# Side-chain chemistry at a minibinder's interface with an alpha/beta hydrolase

A glutamate projects from a helix of the *Methylocella silvestris* alpha/beta hydrolase into the middle of the site considered here, a charged group with methionine, phenylalanine and leucine for neighbours. A three-helix minibinder of 63 residues covers this surface and the adjoining strands and loops.

Target sequence: MPNPKMLILRGNSAKKPTYPNEKGDNVAYPDGALHEKAAKDYATCRGYDGDVLDVSGDPLKDGDRDKNPQTVQAVLKLRGDSSYAGIYGFSGGGYDVLHILKQLKPDELKRIKLVVVLGAPPVKNGYPSKSDFESARFVSRTNPETDGIKWELVYMTNPPADASVLPKRGVDPHMFGPEWLLAQELKCRQASP

Starting binder: MEEFDVEEFIKTLKEVVKMYEKEGSKEAKKIVKFLKYVIKFWEKYGPNATNKQYYEHMKDLYK

This is the structural model for those sequences.
């Protein structure tokens, strides 16, 4: 049997991984491919074939994530290919995961066994909570426990909560995304030699 | 408030470096280079690190 697939959603592509400069402005770091490799390696460790969705992670200007190209294409891909059993989103892609899960029908949601969200948006109002993702199972009706809609949620609290407290609330939280993902991969490999 | 254990984080990242050094691919070498900068940053500044220190330390990697 081939491995199940994990659909990997990009963060905002106009918002390349960045570092704060001396003034606190973010400056781009040159290799977004590092993040995609880390996500694929994590997927592999979890027993999935990682598939990075080849669509921009940029949101529409009006902020309607249900209509984001990445959200729309992800829903179509999940509906068209029953081998997807995992979904992963970073930053804005993590928001898109929430909107994707809310659009799936119960029979489609039953296929999803692993949801990975590494959210660290630099927005004032934060990002969807762990509870928001857990609540997504109740879309459109019925008792999710009876309908077999249950997934493991790997949810990293926004690193700003951790990093802001310890590094004096100044370090750009997006700088910890790849490191946290790589640390999760190591823990996975140590548990499954 | 969640506690950030810098020492444990550094230990974890060093193990990740060993893992990717063993892989040895072009992409793995980029991860190793990145993580070595990150490890040195946390070893030098510890839990009191600031954005300015992070920028000054990491900018050479991305010039």

All structures and outcomes here are computed predictions, and none comes from an experiment. Each candidate is made from, and compared with, the best design so far, called the reference.

At the start, that glutamate, target E179, lies against binder F9, F34 and V38. Binder helices 1 and 2 also cover target L182, while helix 3 runs past target M175 toward V27 and P30.

## Helix 3 and the margins of the interface

The model output for E2Q+Y54F is essentially unaltered binding to the target. In binder helix 3, Y54 rests on target V171 and M175, and phenylalanine keeps the M175 contact, suggesting that the hydroxyl is dispensable. Binder loop position 2 gives up only a glancing approach to target T157 and D162. The starting design remains the reference.

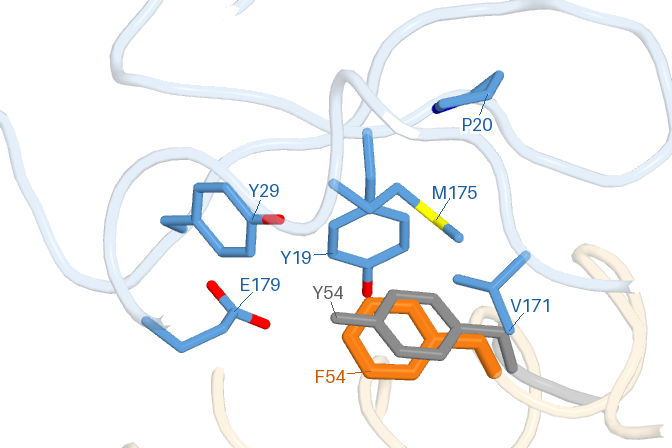
Y54F near target Y29, V171 and M175, with the old side chain in gray, the new one in orange and target residues in blue. Only one of the repeated predictions is pictured each time, with dashes for its possible hydrogen bonds; the discussion ignores those that don't recur across predictions.

With Y62W, the binder is expected to bind about as tightly. The larger ring, near the end of helix 3, lies against target Y19 and P30 just as tyrosine does. Elsewhere, binder Y54 reaches target F176, while binder N51 loses its hydrogen bond to the backbone of target D172. The edit is not kept.

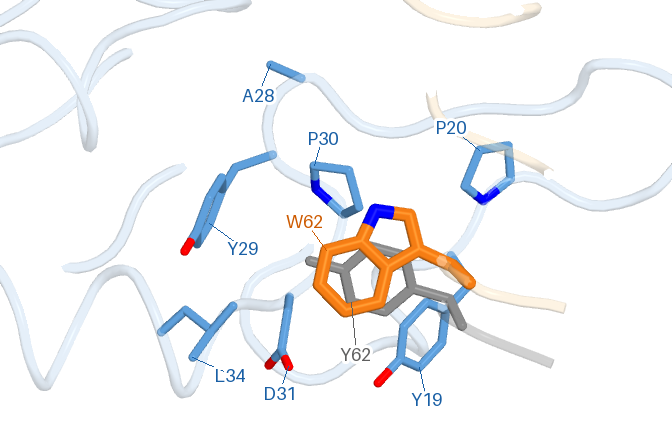
Y62W beside target Y19, Y29 and P30.

The thing to know about D5E+L13T+E15Q+P47L is that it leaves the predicted interaction much as it is. In helix 1, Q15 leans on target L186 as glutamate does, so that contact apparently needs no charge. Binder E5 and T13 have no stable partner, and L47 only grazes target K168 and R169. The reference is unchanged.

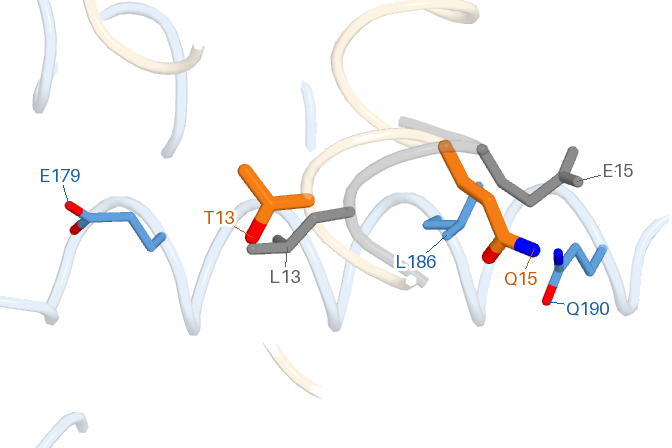
E15Q and L13T with target E179, L186 and Q190.

Swapped into the reference, Y62V does not appreciably alter predicted binding. Valine still touches target P30 but no longer reaches Y19, and binder N51 gains a main-chain hydrogen bond with target G170. A small nonpolar group seems sufficient at position 62 in this setting, although the edit is not adopted.

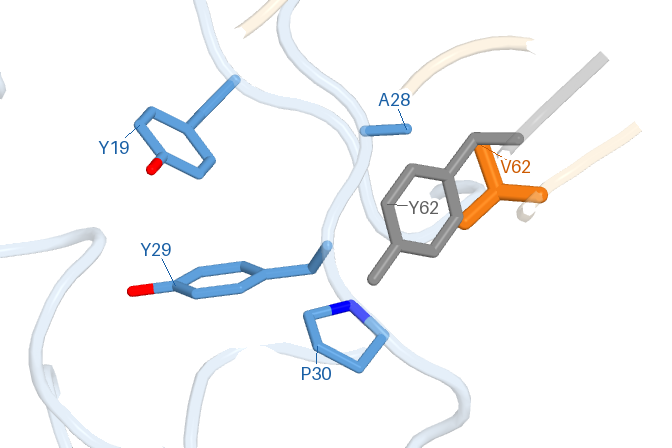
Y62V beside target Y19 and P30.

The modeled complex suggests that E2H+E23I+F34L+Y62F loosens binding relative to the reference. The binder cannot be placed reliably, so only the old contacts offer guidance. Isoleucine cannot reproduce the salt bridge from binder E23 to target K37, and F34L removes a ring that covers target L34 and E179. Either loss could matter, and the set is discarded.

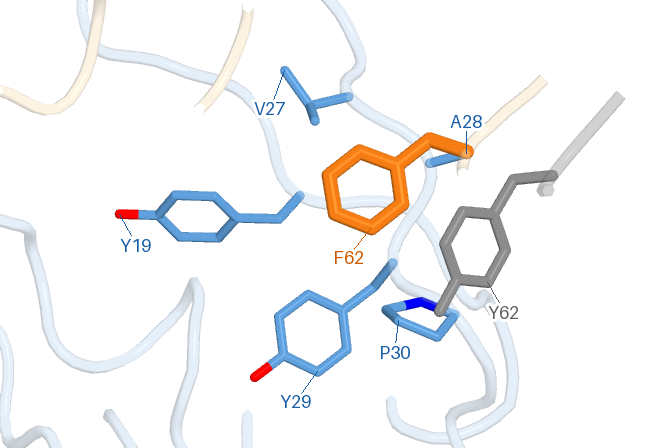
Y62F among target Y19, Y29 and P30.

Given Y20A+K52A+Y55L+Y62Q, the model expects greatly diminished binding, and it finds no dependable arrangement for the complex. In the reference, which stands, binder Y20 lies against target K37, D41 and L182 and hydrogen-bonds to D41 and E185. Alanine has neither that reach nor that polarity. The other edits alter the helix 3 side chains facing target E22, V27 and P30, so the blame cannot be apportioned.

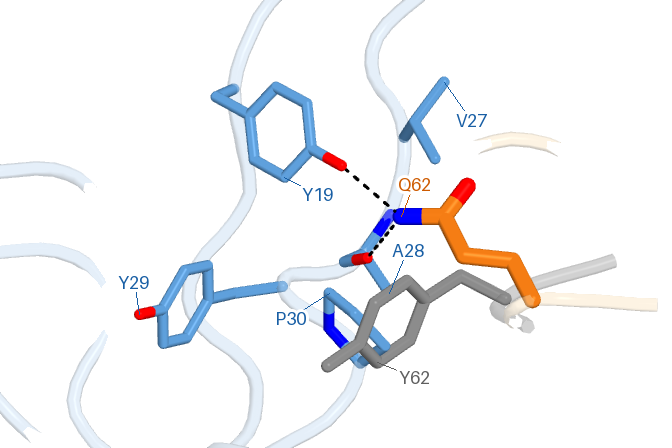
Y62Q with target Y19, V27 and P30.

The model output for E3L+F4T+A49L+Y55E is impaired binding. Binder Y55 sits on target N21 and V27, whereas glutamate finds no lasting partner, perhaps because a carboxylate suits this partly nonpolar patch poorly. The binder shifts, losing contact with target V171, D172 and P30. A new contact between binder L3 and target W180 evidently does not compensate, and binder T4 and L49 engage nothing steadily. None of these edits is retained.

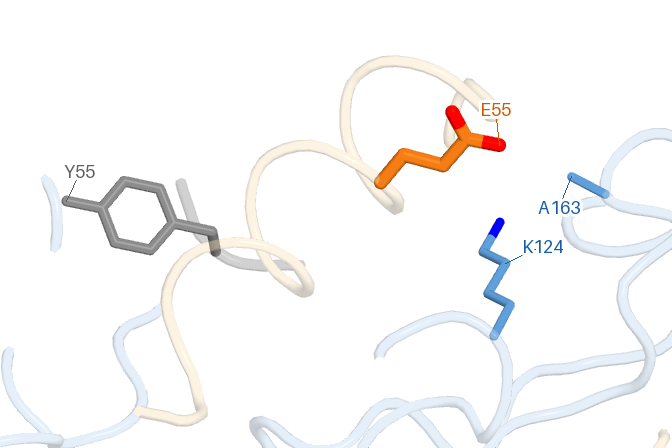
Y55E with target K124 and A163, the old binder superimposed on the new pose.

## The charged patch and the target's strands

With Y20L+E23W+K30Y+Y62H, the binder is expected to bind far less tightly, and its placement is too uncertain to define new contacts. Leucine cannot hydrogen-bond to target D41 and E185, nor can tryptophan form a salt bridge with target K37. Stripping polar partners from this charged patch is a plausible cause, although binder position 30, near target D31 and L34, and position 62 change too. The candidate is set aside.

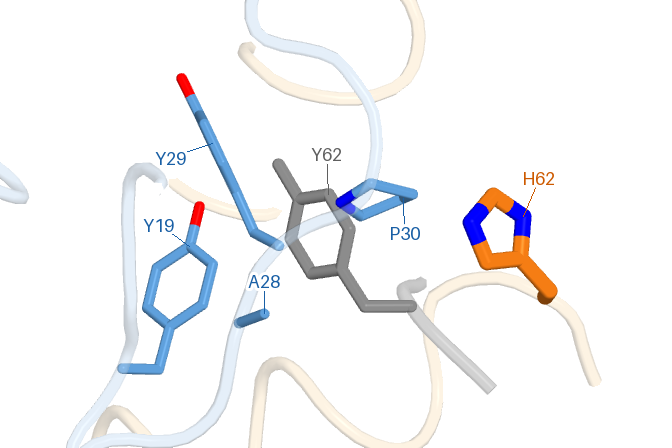
Y62H near target Y19, Y29 and P30, the variant superimposed on the earlier design's pose.

The main point about E15M+Y20K is that it strengthens the predicted interaction. In helix 1, K20 replaces tyrosine's hydrogen bonds with salt bridges to target D41 and E185. A flexible cation between these carboxylates plausibly gains more than it pays for approaching target K37. Binder M15 offers a nonpolar chain to target L186, and binder M19 moves from target R189 to E185. The effects of the edits are not separated, and both enter the new reference.

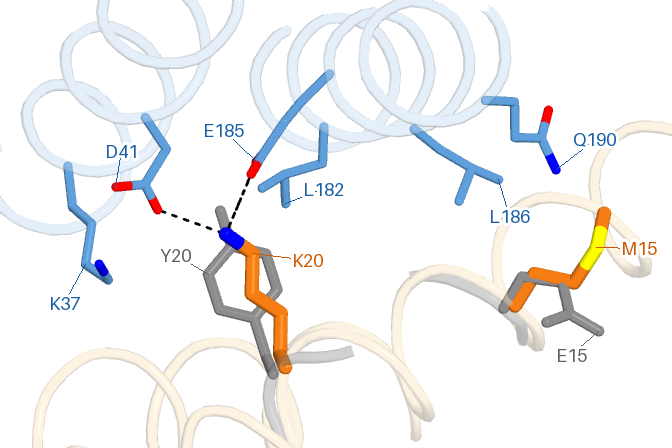
Y20K and E15M with target K37, D41, E185 and L186.

Introduced into this reference, E27K+Y62L impairs predicted binding. Position 27 in binder helix 2 still lies against target K37, but now brings a positive charge toward another, which may be unfavorable. Binder position 62 exchanges target Y19 for Y29. The contacts do not establish which change is responsible, and neither is kept.

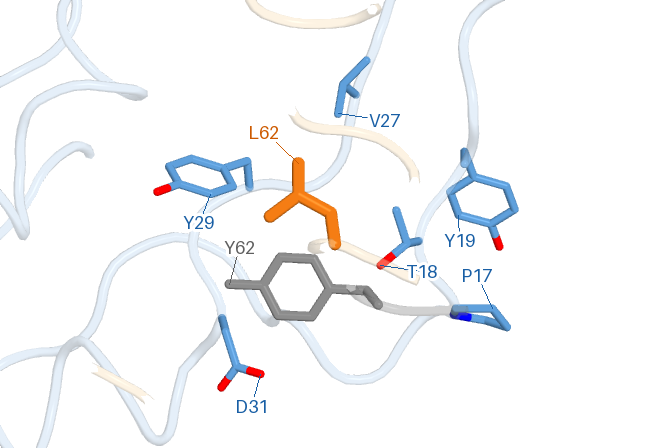
Y62L near target Y19, V27 and Y29.

The modeled complex suggests that P47A+K52E+Y55H+Y62W tightens binding. Along helix 3, E52 forms a salt bridge with target K23, despite the nearby negative charge of target E22. Binder H55 meets target V27 and M175, where the reference's tyrosine meets Y19 and N21. Binder W62 leaves target Y19 to spread across A28, Y29 and P30. Binder A47 has no steady contact, while binder F9 gains target F176. Since Y62W alone is neutral in the starting design, any benefit from it probably depends on its surroundings. All four edits are carried forward.

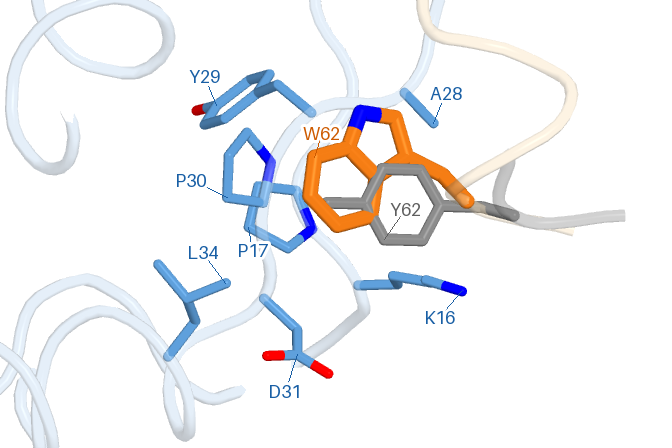
Y62W with target A28, Y29 and P30.

## Around the target's acidic residues

Given K20R, the model expects sharply diminished binding. Binder K20 bridges target D41 and E185, but with arginine no reliable complex emerges. Positive charge alone is therefore insufficient in the prediction. The longer side chain and its broad guanidinium group may fit poorly where lysine's compact amine sits, though no trustworthy structure confirms this. Lysine stays.

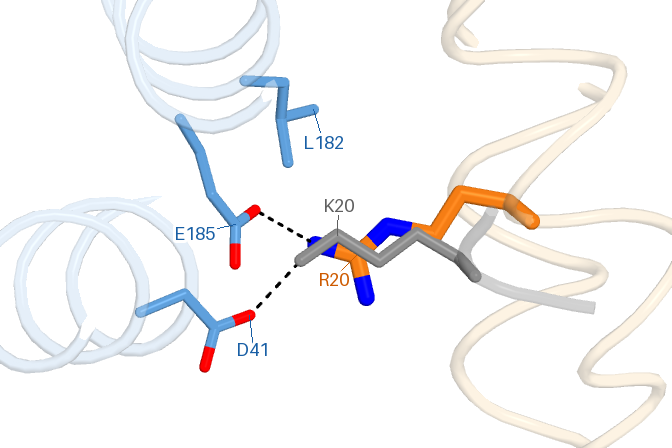
K20R with target D41, L182 and E185.

The model output for K20Y+W42L is severely impaired binding. Tyrosine recovers its original contacts at the expense of the salt bridges to target D41 and E185. In helix 2, L42 still touches target F176 but lacks the indole NH through which W42 hydrogen-bonds to target E179. The binder also shifts, and its H55 leaves target M175. Both polar losses may contribute, and the reference keeps K20 and W42.

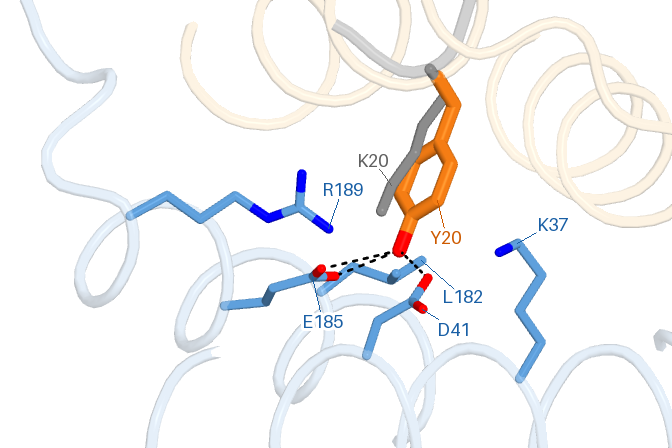
K20Y among target K37, D41, L182 and E185.

With S25P, the binder is expected to bind less tightly. S25, in the loop between binder helices 1 and 2, only brushes target K37, so losing that touch explains little. Proline restricts the backbone and may change how the helices are presented. Consistent with this, the binder repositions and its F9 loses target F176, although contacts appear with target P160, E179 and L186. Serine is retained.

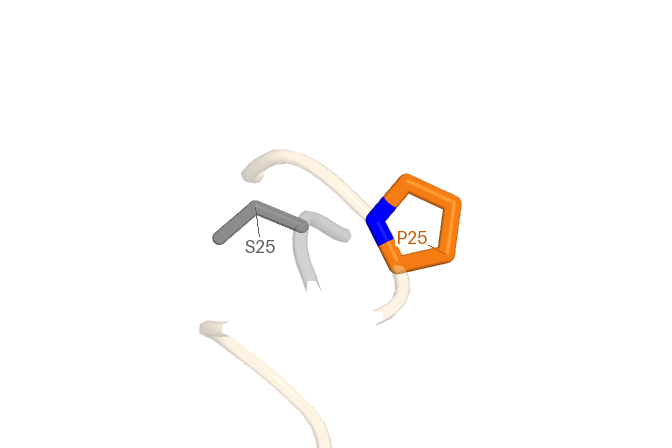
S25P, with the old binder superimposed on the new pose and no target residue near enough to draw.

The thing to note about A49D+H55S is that it weakens the predicted interaction. Serine appears too short to span target V27 and M175 and merely skims R169, while binder D49 has no settled partner. As the binder moves, its E52 loses the bridge to target K23 and its W62 leaves target A28 and P30. As with Y55E, loss of the ring accompanies displacement, though neither edit is tested alone. The reference stands.

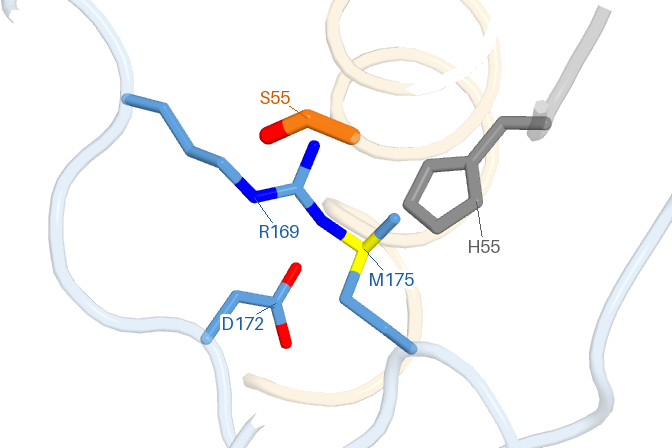
H55S with target R169, D172 and M175, the old binder superimposed on the new pose.

Swapped into the reference, F9H boosts predicted binding. In helix 1, phenylalanine lies against target F176 and E179 but offers the carboxylate no hydrogen-bond donor. Histidine preserves the ring contact with F176 and adds a hydrogen bond to E179. The gain belongs to this edit alone, and probably reflects a polar partner for a charge that the binder partly covers. H9 joins the reference.

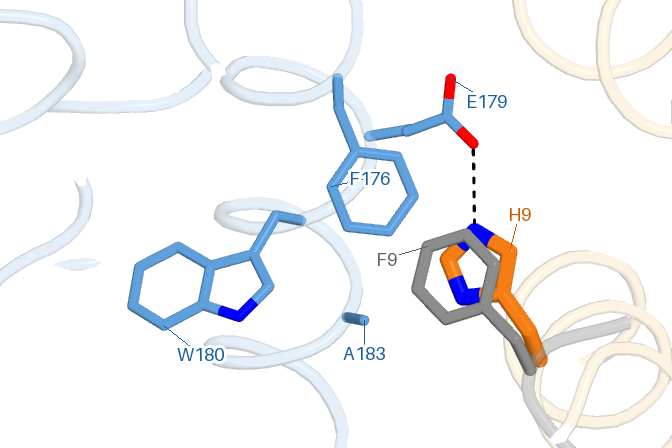
F9H beside target F176, E179 and W180.

The modeled complex suggests that K20A greatly loosens binding relative to the reference. Alanine reaches neither target D41 nor E185, and binder M19 slips from target E185 to L186. This single edit isolates the lysine side chain and supports the inference that its salt bridges anchor helix 1. K20 is kept.

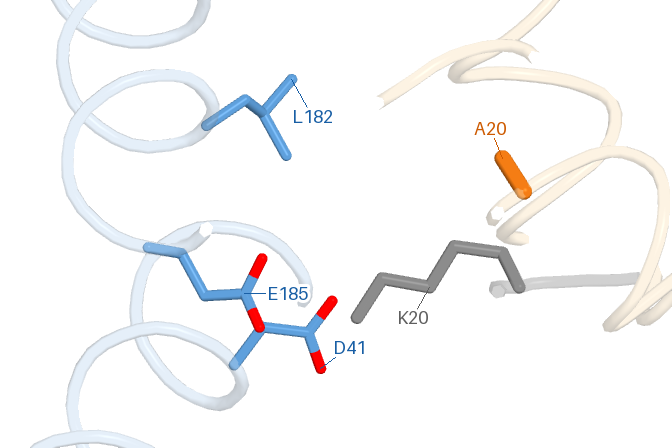
K20A with target D41, L182 and E185.

## The interface as a whole

The best design carries F9H+E15M+Y20K+P47A+K52E+Y55H+Y62W. It is predicted to bind far better than the starting design, and its interface is modeled with confidence.

Final binder: MEEFDVEEHIKTLKMVVKMKEKEGSKEAKKIVKFLKYVIKFWEKYGANATNEQYHEHMKDLWK

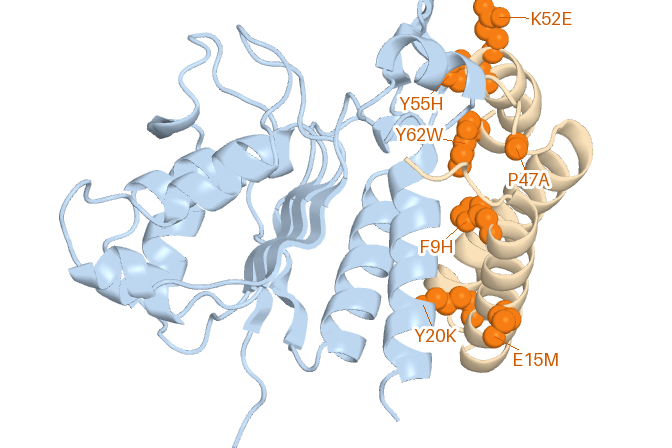
The final complex, with the target in pale blue, the binder in pale orange and side chains that differ from the start as orange spheres.

The predictions favor a binder that gives the target's carboxylates well-fitted partners. The clearest preferences are lysine at binder position 20, between target D41 and E185, and histidine at position 9, which combines contact with target F176 and a hydrogen bond to E179. Binder W42 serves the same pair as H9. Around them, binder M15, V16, I31 and L35 provide nonpolar cover for target L182 and L186, while binder E23 pairs with target K37.

On helix 3, the evidence rests mainly on combined edits. It favors a ring at position 55, with histidine reaching target N21, V27 and M175. Position 62 is more tolerant, with tryptophan covering target A28 to P30. The bridge from binder E52 to target K23 is absent from the final model and should not be taken as a requirement. The predictions argue against arginine or alanine at binder position 20 and proline at 25 and, less directly, against removing the acids that face target K37 or placing a small or acidic residue at binder position 55.